The target is a cupin domain-containing protein from Ideonella sp.

Target sequence: MSQATPAVIRFDPAPAAAPEIDHPRPERREVGDPERRTWVLYDNAAEGLATGIWECDPGQWKIEFGPREHEYFIVLDGLCRVHDAAGRVESFGPGQAVFLPPNFKGSFEVVERMRKHFVIVER

Starting antibody Fv, numbered sequentially along each chain: VH: EVQLVESGGGLVQPGGSLRLSCAASGFAWILTNLDWVRQAPGKGLEWVADVEGRRLKTIYNQRFKGRFTLSVDRSKNTLYLQMNSLRAEDTAVYYCARGHYDSSIFNYWGQGTLVTVSS VL: DIQMTQSPSSLSASVGDRVTITCKASQDIERYLAWYQQKPGKAPKLLIYSASKLQTGVPSRFSGSGSGTDFTLTISSLQPEDFATYYCQQDYSRLVTFGQGTKVEIK

The predicted pose of the binder on its target:
């Protein structure tokens, strides 16, 4: 197969493609039953990497990262809170970035319908 | 474009073994769940097993525990189903199906591969 | 396991008819229910998810309703291409279960 020249990928604020839709599973749900919408704009399965756009309605659910899971995201709109295992709570709004490290355990709260750009890596 | 292609079906005697493959492409592996669902001739759908693409955590229909094993090769985008100690009741079309990360709603299906267990 | 019971097992209807299929769960599954269409020799196709949400590309004559334990799939005006078997499925639990199916035959 001939190799195509790589091109940059625009994170379009109004993606044309339909998103993948899910909800937190019932056993991890803490508040509400929020719809989550994901547009994957690039992925490399061999490297365990995916990046794209994510939106979520208000709600809260438990999260627990494995020993090789990493996530960076920046909030574009709305408001979220990250609750850690010690009960500490941090809020993030537009323009603020977050790194969720391996083994992180806590909860993700969406206070106002939000949008983020994310990069997830799991080696 | 999402594609799921099953292979490895065929005729096998009772007590035998068979390994099915599902070549999966066109989606972010770590943001997906992959499942096997089977359908015996003239019968309904029966869920077999699931693997979470992110942590490779598996869960099985209890009916198959100890006889069927999932494994994954992310570098080849391939899900495997190892089936051992096969019985006549395992005769079915085996489908590979895909849902998004936290969902077992199957928005993509392969065409299936037929497994026939008979003497 | 959560049991899913469909009714009826089969039905015959004419083009243009309103068709209703029901699905009952053995416990409260909230709205974690999907409907699939399967034609002979083909893989199932997702129609409805979250009890009432229409999958992209599915005609608007299909609709779903219900929550808790009782769910309904409705085809408002049956078309010749709707001749198929329909399955409900819960994903409230990762231990997925399907209903036994409802075969829709066109007179």
């Amino acid at each position: 197969m001939s190799q195509a020249t790589p091109a940059v990928i625009r994170f379009d604020p109004a993606p044309a493609a339909a998103p993948e839709i899910d909800h937190p599973r019932p056993e991890r749900r803490e508040v509400g039953d929020p719809e989550r919408r994901t547009w994957v704009l690039y992925d490399n399965a061999a490297e365990g990497l995916a990046t794209g756009i994510w939106e979520c309605d208000p709600g809260q659910w438990k999260i627990e990262f494995g020993p090789r899971e990493h996530e960076y995201f920046i909030v574009l709109d709305g408001l979220c809170r990250v609750h850690d295992a010690a009960g500490r709570v941090e809020s993030f709004g537009p323009g603020q970035a977050v790194f969720l490290p391996p083994n992180f355990k806590g909860s993700f709260e969406v206070v106002e319908r939000m949008r983020k750009h994310f990069v997830i890596v799991e080696r | 474009e999402v594609q799921l292609v099953e292979s490895g079906g065929g005729l096998v005697q009772p007590g035998g073994s068979l390994r099915l493959s599902c070549a999966a492409s066109g989606f972010a592996w770590i943001l997906t769940n992959l499942d096997w669902v089977r359908q015996a001739p003239g019968k309904g759908l029966e869920w077999v097993a699931d693997v979470e693409g992110r942590r490779l955590k598996t869960i099985y229909n209890q009916r198959f525990k100890g006889r069927f094993t999932l494994s994954v090769d992310r570098s080849k985008n391939t899900l495997y189903l190892q089936m051992n100690s096969l019985r006549a009741e395992d005769t079915a079309v085996y489908y590979c199906a895909r849902g998004h990360y936290d969902s077992s709603i199957f928005n993509y299906w392969g065409q299936g591969t037929l497994v026939t267990v008979s003497s | 396991d959560i049991q899913m019971t469909q009714s009826p097992s089969s039905l015959s209807a004419s083009v243009g008819d309103r068709v209703t299929i029901t699905c009952k769960a053995s416990q409260d599954i909230e709205r974690y229910l999907a409907w699939y269409q399967q034609k002979p020799g083909k893989a199932p196709k997702l129609l409805i998810y979250s009890a009432s949400k229409l999958q992209t590309g599915v005609p608007s004559r299909f609709s779903g309703s219900g929550s808790g334990t009782d769910f309904t799939l409705t085809i408002s005006s049956l078309q010749p291409e709707d001749f198929a078997t329909y399955y409900c499925q819960q994903d409230y639990s990762r231990l997925v279960t399907f209903g036994q199916g409802t075969k829709v035959e066109i007179k």

All structures and binding effects here are computed predictions, not laboratory measurements.

## Mutant 1

Heavy R54, in CDR-H2, salt-bridges target E69 and touches I120. Heavy H100, in CDR-H3, lies against target E20, D22 and T38, hydrogen-bonding the last. Is binding likely to be reinforced by heavy R54L+H100F?

Yes, likely reinforced, and this mutant becomes the incumbent. L54 trades the salt bridge for contact with target E122. F100 loses the hydrogen bond but reaches target V40. A larger nonpolar ring may cover this strand surface better, though neither substitution is tested alone.

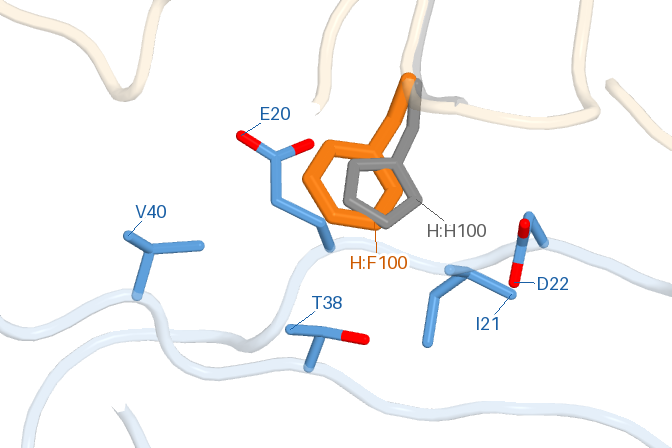
Heavy H100F near target E20, D22, T38 and V40, with the old side chain gray, the new orange and the target blue. Here and below, any dashes link polar atoms that lie close in one sampled model; the discussion ignores those that don't recur across predictions.

## Mutant 2

Heavy I30, in CDR-H1, rests on target G48, L49 and A50. Heavy Y101 grazes target D22 and R36, while heavy T32 and light L95 make no lasting contact. Following heavy I30L+T32S+Y101G + light L95R, how does binding compare with the incumbent's?

It is predicted to be better, and all four substitutions carry forward. L30 lets go of target A50, G101 only skims D22, and S32 and R95 stay off the target. The contacts do not explain the gain.

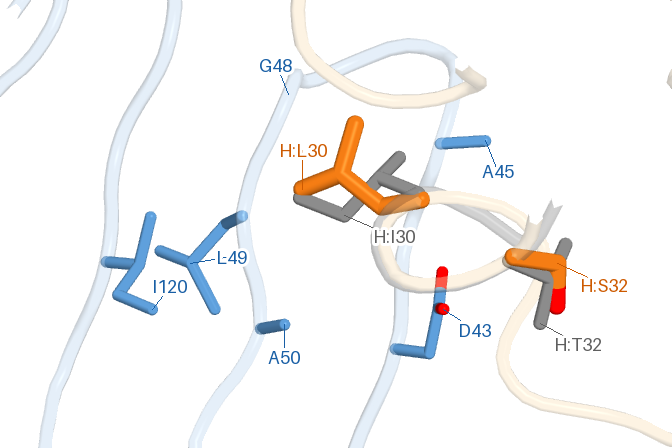
Heavy I30L+T32S with target D43, G48, L49 and A50.

## Mutant 3

Heavy W29 touches target A45 and hydrogen-bonds D43 through its backbone; heavy L54 meets target I120 and E122. Would heavy W29F+L54R disrupt binding?

No, predicted binding looks undisturbed, and the incumbent stays. R54 restores the salt bridge to target E69, and F29 still covers A45, but heavy positions 29 and 30 lose their backbone bonds to D43. Gain and loss may cancel.

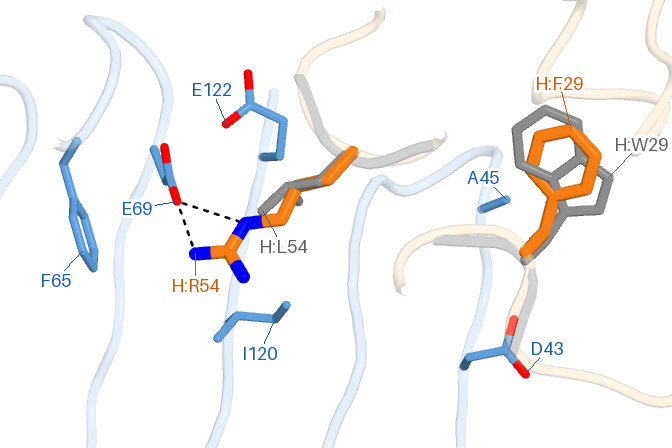
Heavy W29F+L54R with target D43, A45, E69, I120 and E122.

## Mutant 4

Heavy L30 sits on target G48 and L49, its backbone bonded to D43. Heavy F100 spans target E20, D22, T38 and V40. What is the predicted effect of heavy L30F+F100L?

Negative, and strongly so. F30 shifts to target A50, the backbone bonds to D43 disappear, and L100 keeps only E20. A ring may crowd position 30, while leucine seems too small for the patch under position 100.

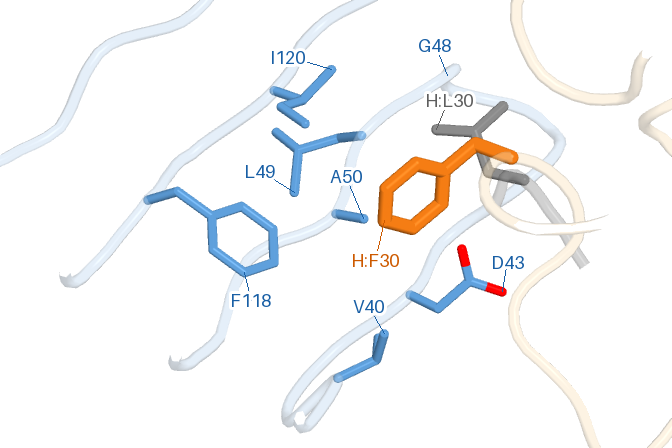
Heavy L30F with target D43, G48, L49 and A50.

## Mutant 5

Heavy F27 brushes target D43, and light Y49, in the framework, brushes target I21. Is heavy F27L + light Y49R likely to strengthen the interaction?

No, it is likely left as is, so neither is kept. L27 remains peripheral, while R49 leans on target I21 and salt-bridges E35. Light K53 already pairs with E35, so another positive charge may add little.

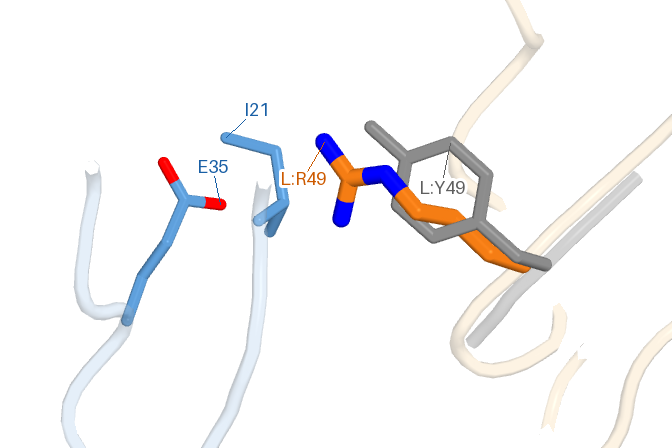
Light Y49R with target I21 and E35.

## Mutant 6

In CDR-H3, F100 covers its strand patch, G101 skims target D22, and D102 salt-bridges target R28 and R36 while bonding through its backbone to D22 and R25. Light S93 grazes target R25. How does heavy F100K+G101R+D102Y + light S93E compare with the incumbent?

It is predicted to bind far worse. K100 touches target E20 and bonds to the I21 backbone, Y102 merely rests on R25, and R101 and E93 hardly engage. Losing both the ring and the acid's salt bridges is a plausible cause.

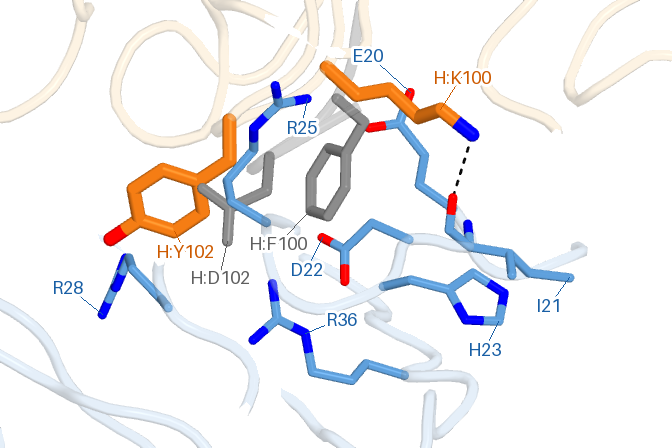
Heavy F100K+D102Y with target E20, I21, R25, R28 and R36.

## Mutant 7

Heavy L31 nestles against target A50 and F118; heavy S103 lightly touches target I21, D22 and H23. Would heavy L31Y+S103V disrupt binding?

Yes, the prediction is weaker binding. Y31 adds target V40 and I120, and V103 meets D22. However, heavy F100 loses V40, heavy L54 loses I120, and heavy L30 loses its bond to D43. Tyrosine may be displacing its neighbors.

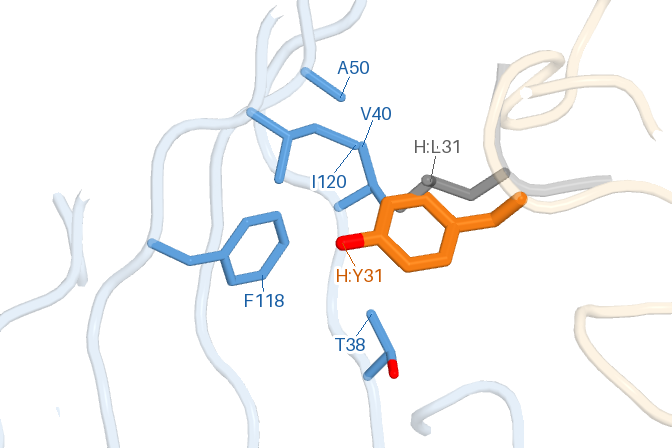
Heavy L31Y with target V40, A50, F118 and I120.

## Mutant 8

Heavy F100 lies across target E20, D22, T38 and V40, and heavy D102 pairs with target R28 and R36. What does heavy F100K+D102V do to predicted binding?

Negative. K100 scarcely reaches target E20, and V102 retains contact with D22 and R25 but cannot form salt bridges. Lysine appears a poor replacement for the ring despite the nearby acids, though the two losses cannot be separated.

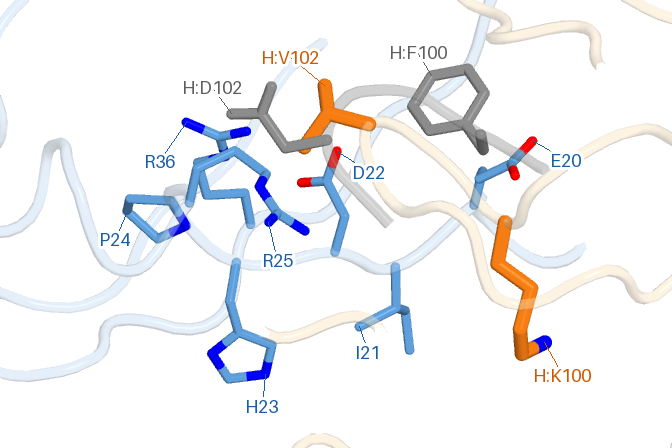
Heavy F100K+D102V with target E20, D22, R25 and R36.

## Mutant 9

Heavy A28 touches target V40 and D43, heavy L54 touches I120 and E122, and heavy R98 salt-bridges E20. Light Y32 rests on target P26 and hydrogen-bonds R29 and D33. Is binding likely to be reinforced by heavy A28I+L54E+R98M + light Y32L?

No, likely undermined, and severely. I28 keeps the same partners, but M98 leaves the target and L32 retains only P26. E54 sits beside target E69 and E122, so charge repulsion probably compounds the lost salt bridge.

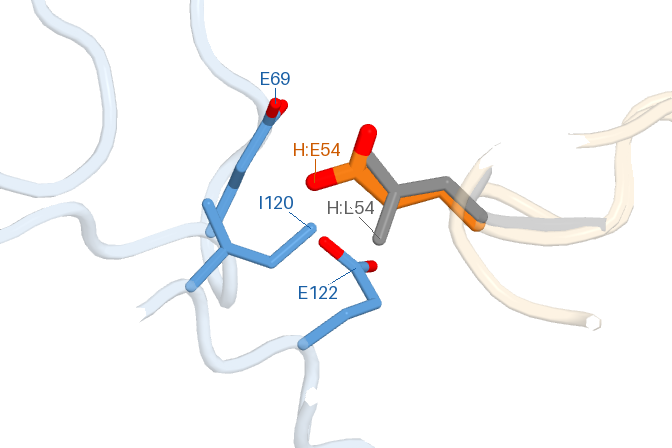
Heavy L54E with target E69, I120 and E122.

## Mutant 10

Heavy A28 meets target V40 and D43, heavy L31 meets A50 and F118, heavy D102 pairs with R28 and R36, and light S93 skims R25. Following heavy A28N+L31Y+D102L + light S93F, how does binding compare?

It is modelled as far worse than the incumbent's. N28 and F93 change little locally, but L102 forfeits the salt bridges. Y31 swings onto target E20, T38 and V40 and bonds to D22, while heavy F100 loses most of that patch. The rings seem to compete for space.

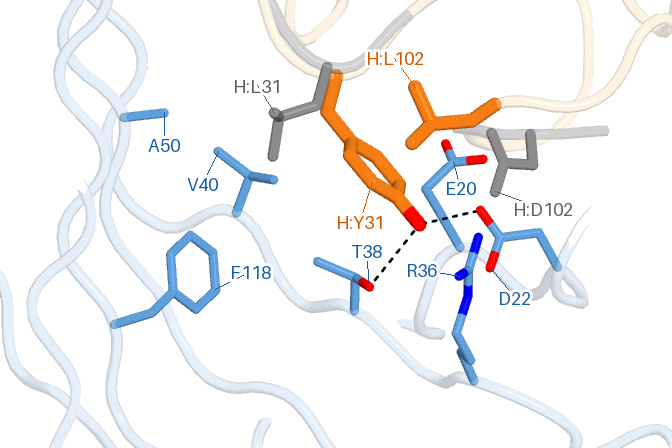
Heavy L31Y+D102L with target E20, D22, R36, T38 and V40.

## Mutant 11

Heavy R55 salt-bridges target E69, and light Y32 touches target P26 while hydrogen-bonding R29 and D33. Would heavy R55D + light Y32I disrupt binding?

No, it looks undisturbed in the prediction, and the incumbent stands. D55 only grazes target E122, and I32 keeps just P26. The lost polar contacts may be dispensable, or a new salt bridge from light D91 to target R25 may compensate.

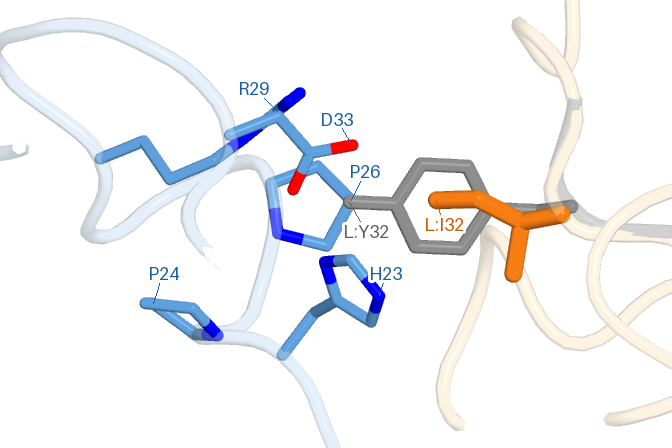
Light Y32I with target P26, R29 and D33.

## Mutant 12

Heavy F27 and N107 brush target D43 and E20, respectively. Heavy L30 sits on target G48 and L49, and heavy D102 pairs with R28 and R36. What is the expected effect of heavy F27Y+L30M+D102L+N107D?

Negative, by a wide margin. Y27 stays peripheral, and M30 keeps its seat but loses the backbone bond to target D43. L102 drops the salt bridges and D107 brings like charge near target E20, so poorer charge matching is a likely contributor.

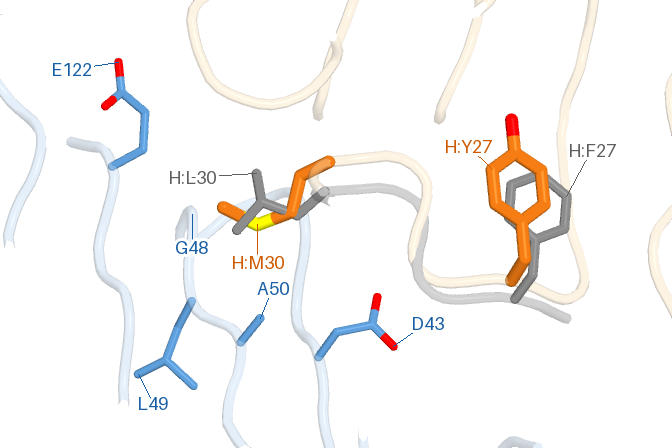
Heavy F27Y+L30M with target D43, G48 and L49.

## Mutant 13

Heavy A28 touches target V40 and D43, heavy R55 pairs with E69, heavy D102 pairs with R28 and R36, and light Y92 lies on P26. Is heavy A28L+R55I+D102I + light Y92I likely to reinforce the interaction?

No, it is likely much weakened. I92 preserves its contacts, and L28 gains target A50 and a backbone bond to D43, but heavy W29 and L30 lose theirs. I55 and I102 form no salt bridges. Since mutant 11 tolerates losing R55, suspicion falls more on position 102 and crowding at 28.

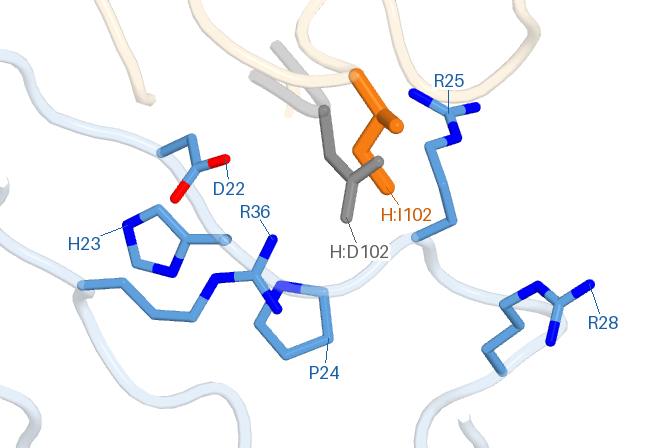
Heavy D102I with target R25, R28 and R36.

## Mutant 14

Heavy E52 and T58, in CDR-H2, have no stable target contact. Following heavy E52D+T58K, how does binding compare with the incumbent's?

It is predicted to be comparable, and neither is kept. D52 and K58 also stay clear of the target, which probably explains the tie.

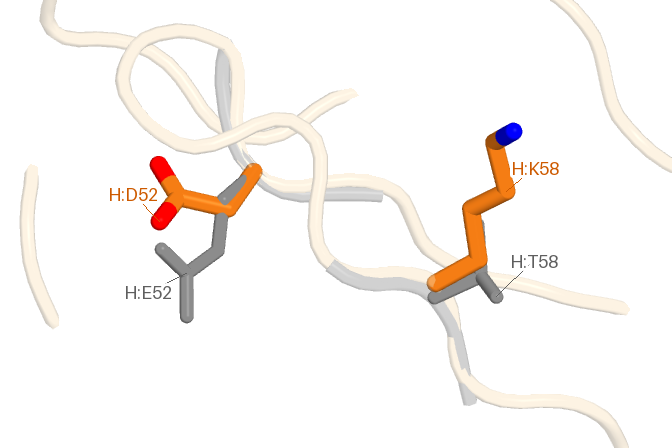
Heavy E52D+T58K, with no target residue close enough to draw.

## What the target wants

The overall best is mutant 2, carrying heavy I30L+T32S+R54L+H100F+Y101G + light L95R. It is predicted to bind far better than the start, with a confidently modelled interface.

Final sequence: VH: EVQLVESGGGLVQPGGSLRLSCAASGFAWLLSNLDWVRQAPGKGLEWVADVEGLRLKTIYNQRFKGRFTLSVDRSKNTLYLQMNSLRAEDTAVYYCARGFGDSSIFNYWGQGTLVTVSS VL: DIQMTQSPSSLSASVGDRVTITCKASQDIERYLAWYQQKPGKAPKLLIYSASKLQTGVPSRFSGSGSGTDFTLTISSLQPEDFATYYCQQDYSRRVTFGQGTKVEIK

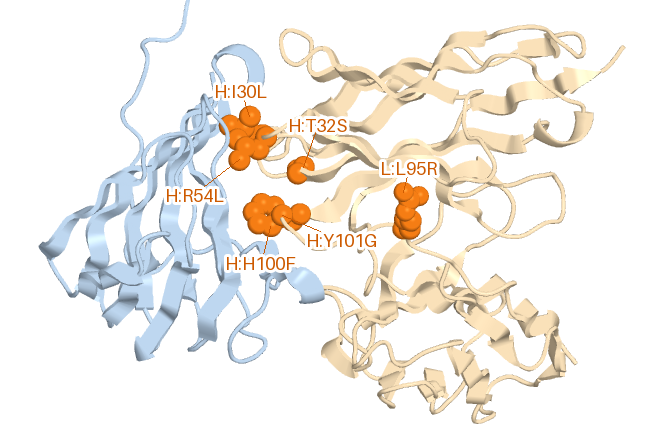
The whole final complex, target pale blue and binder pale orange, with side chains that differ from the start as orange spheres.

Because substitutions always come in groups, individual preferences are inferences. The predictions favor phenylalanine at heavy 100, covering target E20, D22, T38 and V40, and aspartate at heavy 102, facing target R28 and R36. Every mutant replacing that phenylalanine or aspartate fares worse.

In CDR-H1, they favor a small alanine at 28 and leucines at 30 and 31, fitting against target V40, D43 and G48 to A50, with F118 alongside. Heavy 54 accepts leucine or arginine, and heavy R98 supplies a positive partner for target E20. Heavy 55 and light 32 and 49 appear more forgiving.

The predictions argue against extra bulk at heavy 28, 30 and 31, against lysine or leucine at heavy 100, and against acids at heavy 54 and 107, where the target is already negative.